Designing a nanobody against a cyclin N-terminal domain-containing protein

The target is a cyclin N-terminal domain-containing protein from Symbiodiniaceae: MSNYAFFVKYTYSNECALLAYNFHELVSKLGIFEIFAYRHDHRLISVTLAYILYRYQVHHCDMALDLALTLVYLEDLSCHVEAKPELRERCRDAFNLICYMAFLAHAFNSDRPIRLADWFKEIGWRSFKNCHQLNAYVFFLFSQVRGFKLRVNESQVKRYIQKLCSVPSQAAQTAS

The starting nanobody, numbered sequentially along its chain: EVQLVESGGGLVQAGGSLRLSCVASGITLKGRIMAWYRQPPGNERDWVATITPSITVYADSVKGRFTVSRDNAKNTLYLQMNSLEPEDTATYYCWDLRSDIWGQGTLVTVSS

Predicted structure:
């Protein structure tokens, strides 16, 4: 099964499939999966994230913008991780890193964000004992990884929007 | 049936302006991720601009000269093109990401 066909099969719509596929490809290009581990199929991270953002963002949320901000945050992290070995120790799981960076991006972008309790209910209970423990992890990402800076350069966001919303390559669209 | 129909193309002198329209039927444009692409004669289709619910982004070659907007009441996406250059000569297409539907295109020719 081609990568794009995988996303078509496991997401709710063509929009989710395209955004999740492009997000996965872009995260992979950042080298995130060479630095941080996940014991399951890496593509499931983007599928799960698209599910949460789609399920809770029906009316006035912008999934493409949330994912673009997440990519900017992950890019910034990938540029500094060699200088911060503590990040590898505290952020071993690529799933948790990517999803909760997306939580921060979404919380910054939205007037009425998806609550952390909903993120815990959907995915957090597998890695965290309770919502309080999850909140501590999210605060660590905010304080140590982002340094309390969620706002990013507009041109970085615009580049990721273009790439996220682009038509997949011809090879990826021809499922096998 | 989802359909996108572009219009407003034509012949214009360099430095001139044109406004393209993309009228949608079978879908509601509000809140959709949509894009403008263009295909110069004999070349591949190039990305021009994308509009999301919150933001619009442009290719470097058109930034500052082109503006995307939408009129939800008319279910229409617009591309305002100013300071046109001969290199802007192309067939312009609108695209709806969710349906993966393209319009038939509208030709813009910029003479020097």
């Amino acid at each position: 099964m081609s990568n794009y066909a995988f996303f078509v099969k496991y997401t709710y719509s063509n929009e989710c499939a395209l955004l999740a596929y492009n997000f996965h490809e872009l995260v992979s290009k950042l080298g995130i999966f060479e630095i941080f581990a996940y014991r399951h199929d890496h593509r499931l991270i983007s599928v799960t994230l698209a599910y949460i953002l789609y399920r809770y963002q029906v009316h006035h949320c912008d999934m493409a913008l949330d994912l673009a901000l997440t990519l900017v945050y992950l890019e910034d992290l990938s540029c500094h991780v060699e200088a911060k070995p503590e990040l590898r120790e505290r952020c071993r799981d690529a799933f948790n890193l990517i999803c909760y960076m997306a939580f921060l991006a979404h919380a910054f972008n939205s007037d009425r964000p998806i609550r952390l309790a909903d993120w815990f209910k959907e995915i957090g209970w597998r890695s965290f004992k309770n919502c309080h423990q999850l909140n501590a992890y999210v605060f660590f990402l905010f304080s140590q990884v982002r340094g309390f800076k969620l706002r990013v350069n507009e041109s970085q966001v615009k580049r990721y929007i273009q790439k996220l919303c682009s038509v997949p390559s011809q090879a990826a669209q021809t499922a096998s | 049936e989802v359909q996108l129909v572009e219009s407003g193309g034509g012949l214009v002198q360099a430095g001139g302006s044109l406004r393209l329209s993309c009228v949608a039927s079978g879908i509601t444009l509000k809140g959709r991720i949509m894009a403008w692409y263009r295909q110069p004669p004999g070349n591949e289709r190039d990305w021009v601009a994308t509009i999301t619910p919150s933001i619009t982004v442009y290719a470097d070659s058109v930034k500052g000269r082109f503006t995307v907007s939408r009129d939800n009441a008319k279910n229409t996406l617009y591309l305002q093109m100013n300071s046109l250059e001969p290199e802007d000569t192309a067939t312009y297409y609108c695209w709806d990401l969710r349906s993966d539907i393209w319009g038939q295109g509208t030709l813009v020719t910029v003479s020097s």

All structures and binding outcomes here are computed predictions, not measurements.

If the binder took V to W at position 57, W to F at position 95 and D to L at position 100, would you call it stronger or weaker? Prediction: Much weaker. Binder V57, in CDR2, rests against target K158 and I161, while in CDR3, W95 covers target L18 and V167 and D100 grazes target N14. The candidate has no reliable placement, and no single mutation can be blamed.

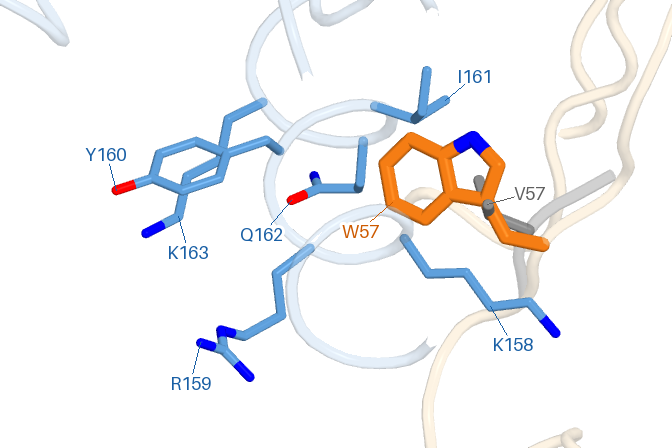
V to W at position 57, overlaid near target K158, I161 and Q162, with the old side chain gray, the new one orange and target residues blue. In every panel, a dashed line is a polar contact in that particular model; the description keeps to bonds found in a majority of the models.

Can you order I to L at position 33 without worrying about losing binding? Prediction: No, binding likely drops sharply. Binder I33, in CDR1, sits against target C165, and with leucine no convincing complex forms. Both side chains are hydrophobic and equal in size, so shape probably matters here.

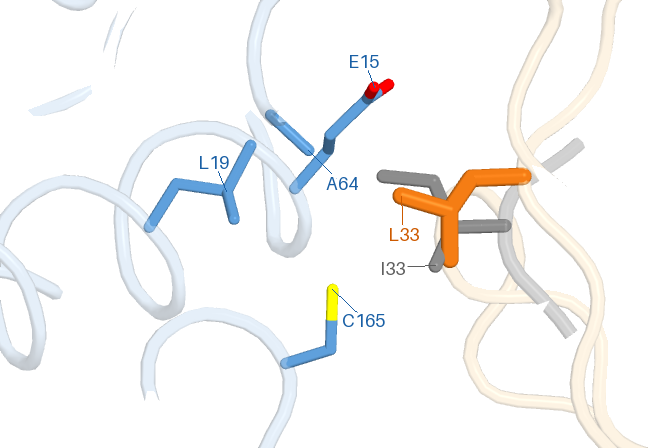
I to L at position 33, with target E15, L19, A64 and C165.

How would you characterise the impact of V to P at position 57 on the bound state? Prediction: It is greatly destabilised. Valine meets target K158 and I161, whereas the proline candidate cannot be placed with confidence. Proline restricts the backbone and lacks an amide hydrogen, which may distort this end of CDR2.

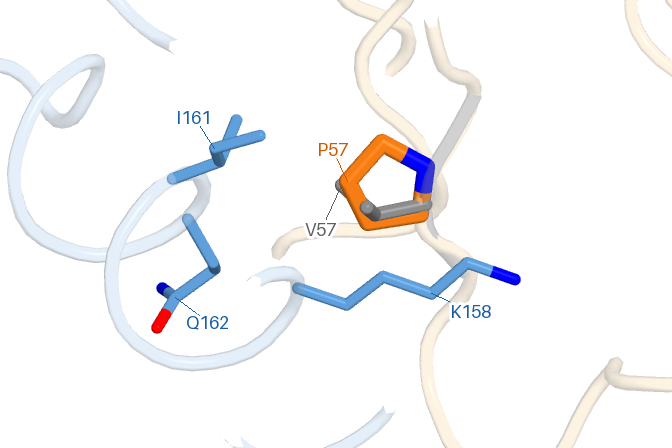
V to P at position 57, with target K158, I161 and Q162.

Is L to V at position 97 harmful or helpful? Prediction: Harmful, apparently. Binder L97, in CDR3, contacts target E15, L18 and C165, and its backbone hydrogen-bonds to target N14. Valine keeps only E15 and L18. Binder I33 gains target E15, but binder T52 loses target I161. Branching next to the backbone may suit this loop poorly.

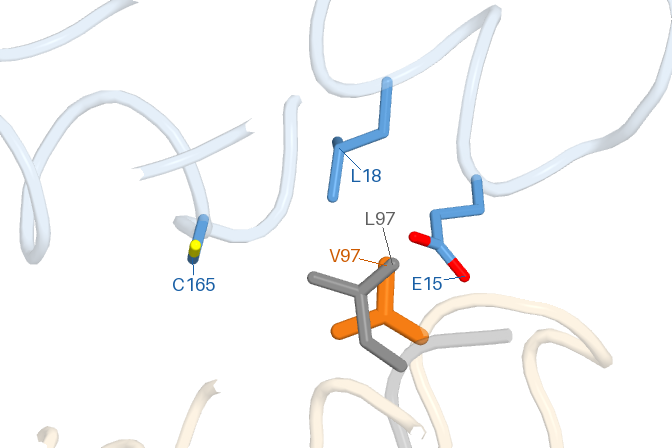
L to V at position 97, with target E15, L18 and C165.

Would T to S at position 50, T to V at position 52 and V to I at position 57 make a stronger or weaker binder? Prediction: Far weaker. In CDR2, T50 touches target C165, T52 hydrogen-bonds to target D62, and T52 and V57 meet target I161. No dependable arrangement remains. Valine lacks the hydroxyl to bond with D62, though any of these mutations could contribute.

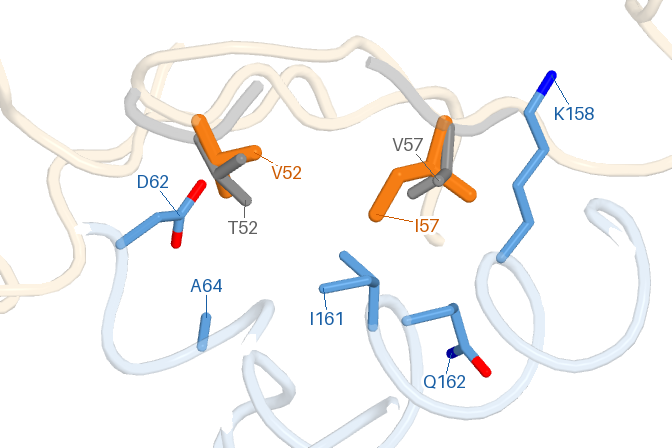
V to I at position 57 and T to V at position 52, overlaid near target D62, K158 and I161.

Can you order L to F at position 97 and expect to keep binding? Prediction: No, binding likely falls steeply. The ring adds target L19 and S166, but the bond to target N14 disappears and the binder shifts. Binder W95 loses target L18, and binder W102 loses target V167. The extra bulk seems to displace useful contacts.

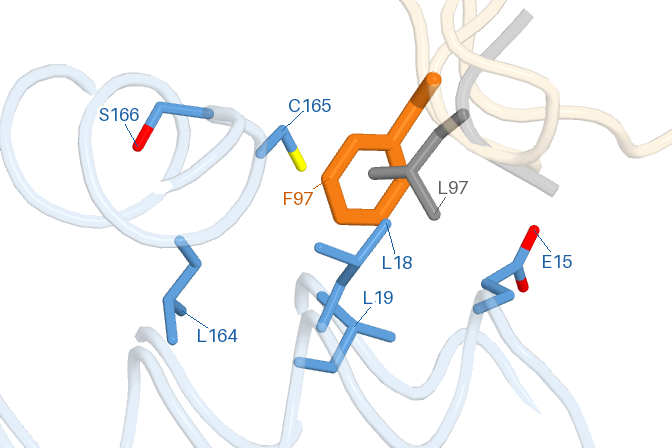
L to F at position 97, with target E15, L18, L19, C165 and S166.

What does D to N at position 100 do to the bound state? Prediction: The bound state is stabilised. Aspartate skims target N14, while asparagine brushes target V167 and Q173, and binder T50 gains target I161. Removing a negative charge may help, but such light contacts do not settle the reason. This becomes the best design so far.

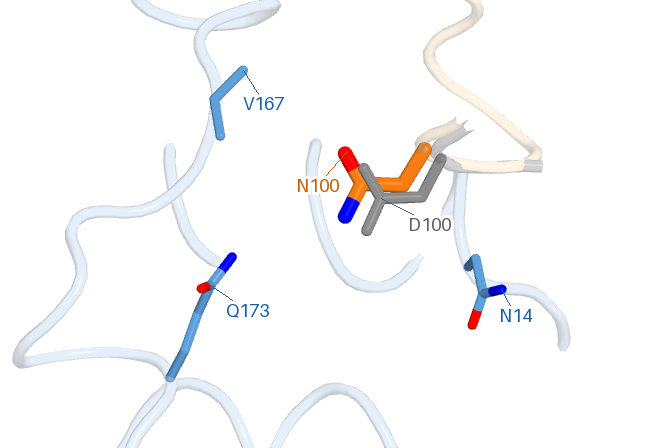
D to N at position 100, with target N14, V167 and Q173.

Are T to R at position 52, S to K at position 99 and N to D at position 100 together harmful or helpful? Prediction: Very harmful, apparently. The binder docks differently. Its R52 trades target D62 and I161 for L30, I35, S78 and a salt bridge with E82. Binder D100 pairs with target R159, and position 99 still has no steady partner. New salt bridges need not mean a better design.

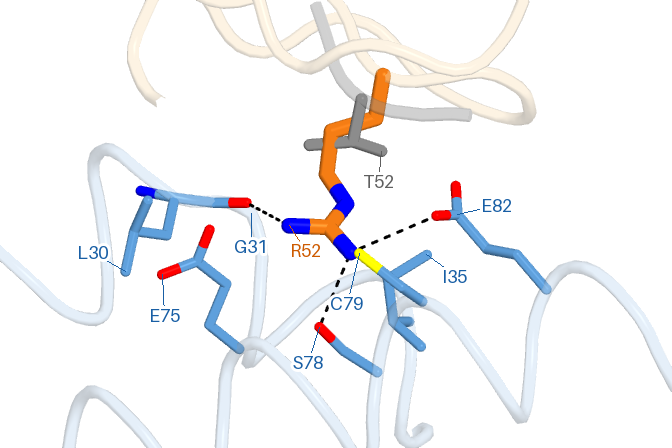
T to R at position 52, overlaid near target L30, I35, S78 and E82.

With G to R at position 31, P to A at position 53 and R to N at position 98, is the binder stronger or weaker? Prediction: Stronger. Where glycine had no steady contact, binder R31 reaches from CDR1 to hydrogen-bond with the backbone of target H60 and C61. Binder A53 rests on target D62, as proline did. Binder N98 gives up arginine's salt bridge with target E15 for hydrogen bonds to target N14 and the E15 backbone. Binder I33 also gains target E15 and L19, and binder I55 gains target L65. The credit cannot be divided, and all three mutations carry forward.

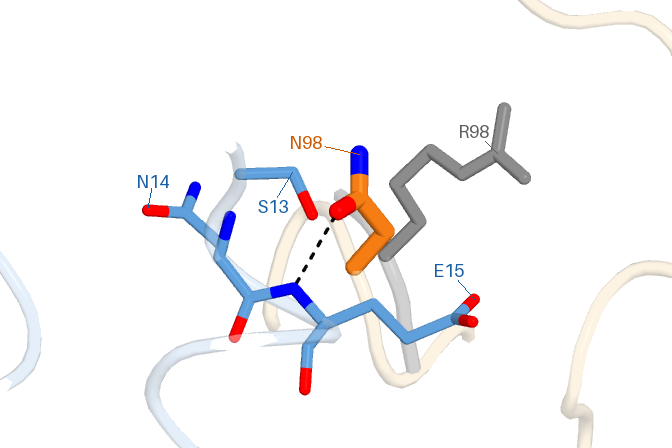
R to N at position 98, with target S13, N14 and E15.

Can you order L to A at position 97 without risking binding? Prediction: Yes, binding should improve. Leucine lay against target E15, L18 and C165, whereas alanine only grazes L18. Binder I55 loses target L65, but the backbone of binder I33 gains a hydrogen bond to target E15. A small, unbranched residue may let the loops settle, although valine and phenylalanine were tried with different neighbours. A97 joins the best design so far.

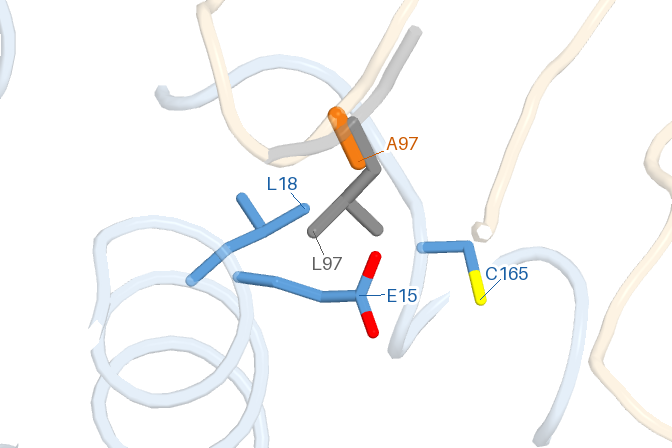
L to A at position 97, with target E15, L18 and C165.

How do R to Y at position 32, T to I at position 52 and S to I at position 54 affect the bound state? Prediction: It is severely destabilised. Binder R32 only skims target E15, but binder T52 and S54 both hydrogen-bond to target D62. The candidate finds no trustworthy fit, plausibly because isoleucines leave that carboxylate without hydroxyl partners.

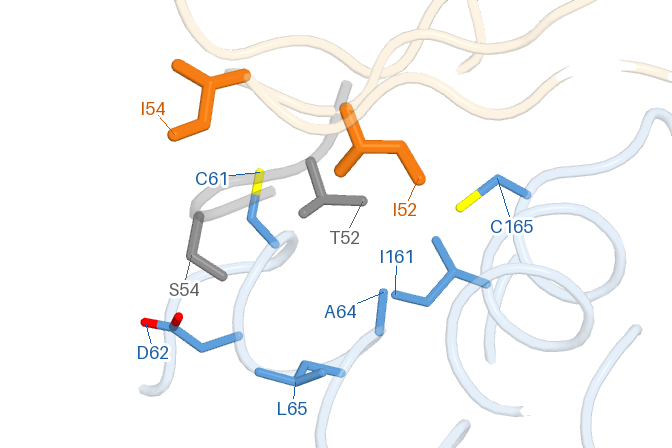
T to I at position 52 and S to I at position 54, with target D62, L65 and I161.

Is combining R to K at position 32, T to R at position 52 and S to G at position 54 harmful or helpful? Prediction: Very harmful, apparently. Lysine keeps the positive charge near target E15, but the hydroxyls facing target D62 are again removed, and the binder's placement becomes uncertain. This points to the same explanation without isolating it.

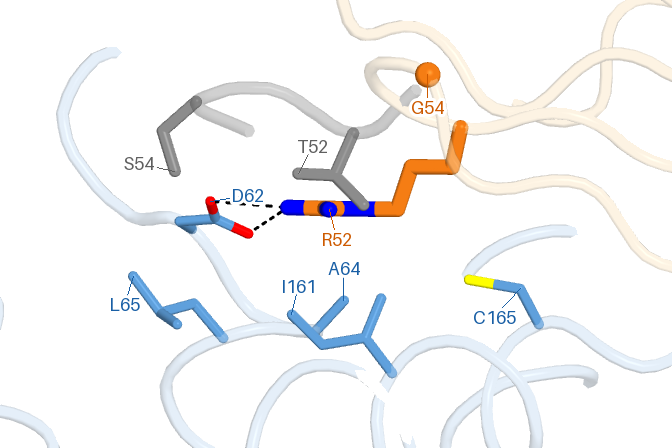
T to R at position 52 and S to G at position 54, with target D62, L65 and I161.

Would you call the binder stronger or weaker after S to T at position 54? Prediction: Neither; comparable to before. Threonine retains a hydroxyl and, like serine, bonds to target D62 through both backbone and side chain. Its extra methyl seems to add little, and the best design so far keeps S54.

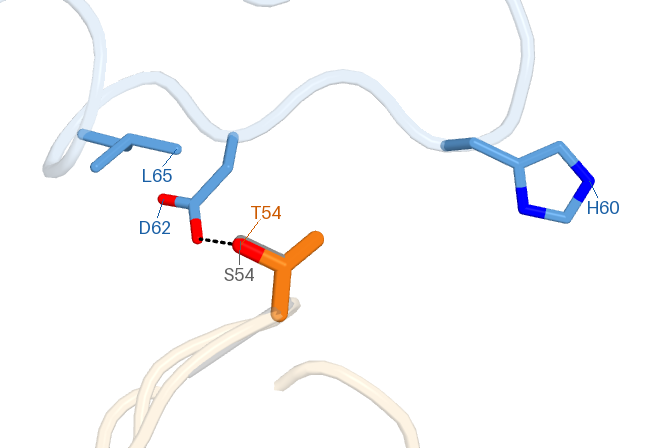
S to T at position 54, with target H60, D62 and L65.

Can you order I to H at position 33 without worrying about binding? Prediction: No, a large drop is likely. Histidine hydrogen-bonds to target E15 and keeps target C165, but loses target L19. Binder R31 lets go of target C61, and CDR3 rearranges its bonds to target N14 and E15. A polar ring appears to be a poor substitute for isoleucine's hydrophobic fit.

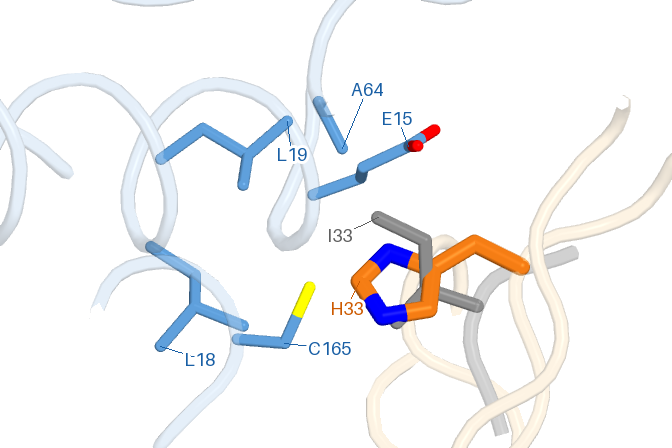
I to H at position 33, with target E15, L19 and C165.

How would you describe the effect of I to V at position 55 on the bound state? Prediction: It is essentially unaltered. Binder I55, in CDR2, leans on target I161, while the shorter valine lightly brushes target D62, L65 and I161. This position seems to tolerate trimming, and I55 stays.

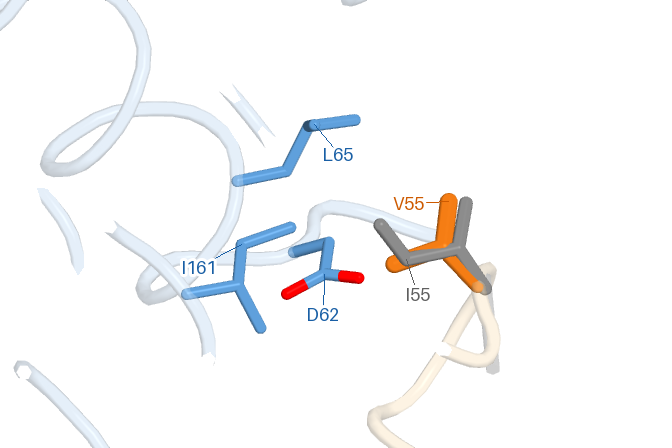
I to V at position 55, with target D62, L65 and I161.

Are R to Q at position 31, I to H at position 33 and T to I at position 50 harmful or helpful? Prediction: Very harmful, apparently. Binder Q31 lacks arginine's bond to target C61, H33 again misses target L19, and CDR3 contacts rearrange. Binder I50 keeps target C165 and adds Q162. Histidine alone was already very costly, so the other mutations are hard to judge.

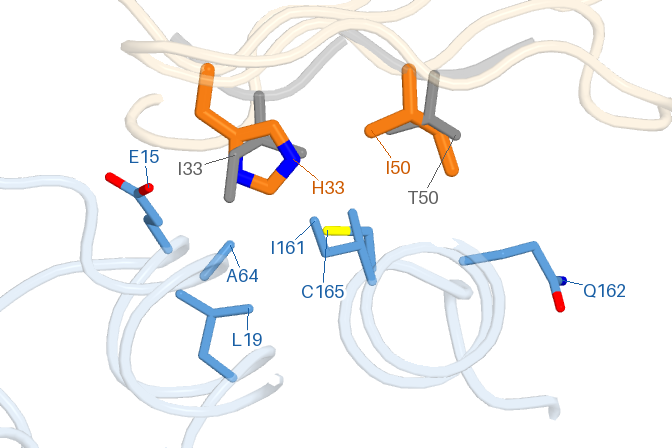
I to H at position 33 and T to I at position 50, with target E15, L19, Q162 and C165.

Would I to T at position 33 give a stronger or weaker binder? Prediction: Much weaker. The binder shifts, and threonine meets target D62 and A64 in place of E15, L19 and C165. New bonds appear, but binder R31 loses its bond to target C61 and binder S54 its bonds to target D62. Threonine branches like isoleucine, so length and hydrophobicity probably matter too.

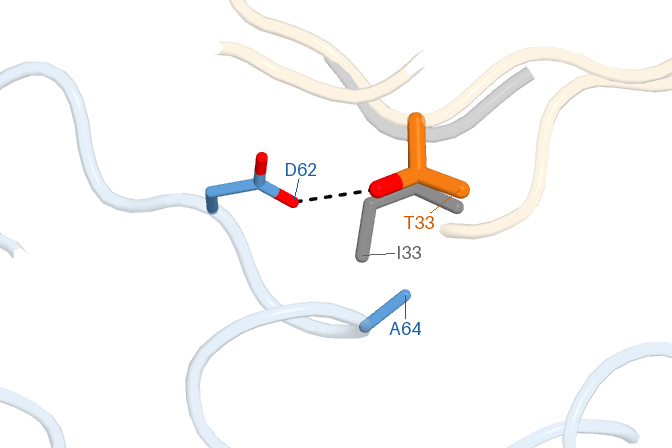
I to T at position 33, overlaid near target D62 and A64.

Can you order R to Q at position 31, T to L at position 50 and V to Q at position 57 without losing binding? Prediction: No, binding likely drops a long way. Binder R31 held the backbone of target C61, T50 met target C165, and V57 met target K158 and I161. No credible complex remains. Crowding at positions 50 and 57 is possible, but the cause is unresolved.

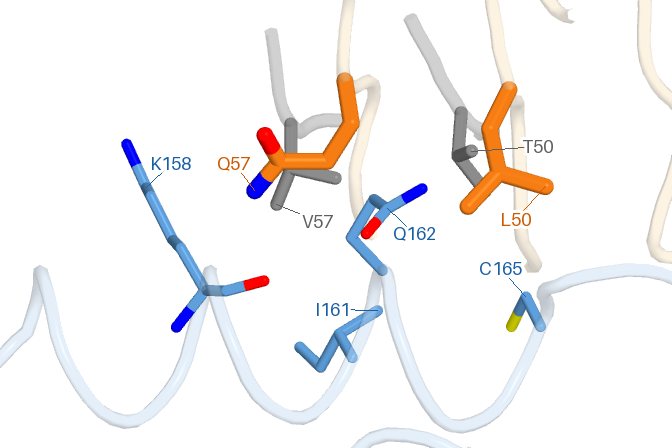
V to Q at position 57 and T to L at position 50, with target K158, I161, Q162 and C165.

The best design overall carries R31, A53, A97, N98 and N100. It is predicted to be far better than the start, with a confidently modelled interface.

Its sequence is: EVQLVESGGGLVQAGGSLRLSCVASGITLKRRIMAWYRQPPGNERDWVATITASITVYADSVKGRFTVSRDNAKNTLYLQMNSLEPEDTATYYCWDANSNIWGQGTLVTVSS

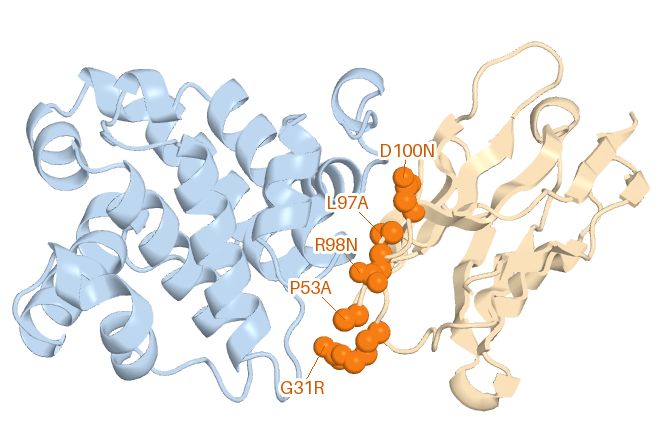
The whole final complex, with the target pale blue, the binder pale orange and side chains that differ from the start as orange spheres.

Against this target, the predictions favor isoleucine at binder position 33, fitted against target E15, L19 and C165, and small hydroxyl side chains facing target D62: threonine at 52, and serine or threonine at 54. They favor keeping binder T50, V57 and either isoleucine or valine at 55 along the target helix from K158 to C165. Binder W95 and the framework aromatics Y37, W47 and W102 cover target L18, Q162, C165 and V167, though none was tested alone. Alanine at 97 and neutral asparagine at 100 are preferred, as is the combination of R31, A53 and N98, in which R31 and N98 bond to the target's backbone.

The predictions argue against leucine, histidine or threonine at binder position 33, proline at 57, valine or phenylalanine at 97, and combinations that strip away the hydroxyls facing target D62.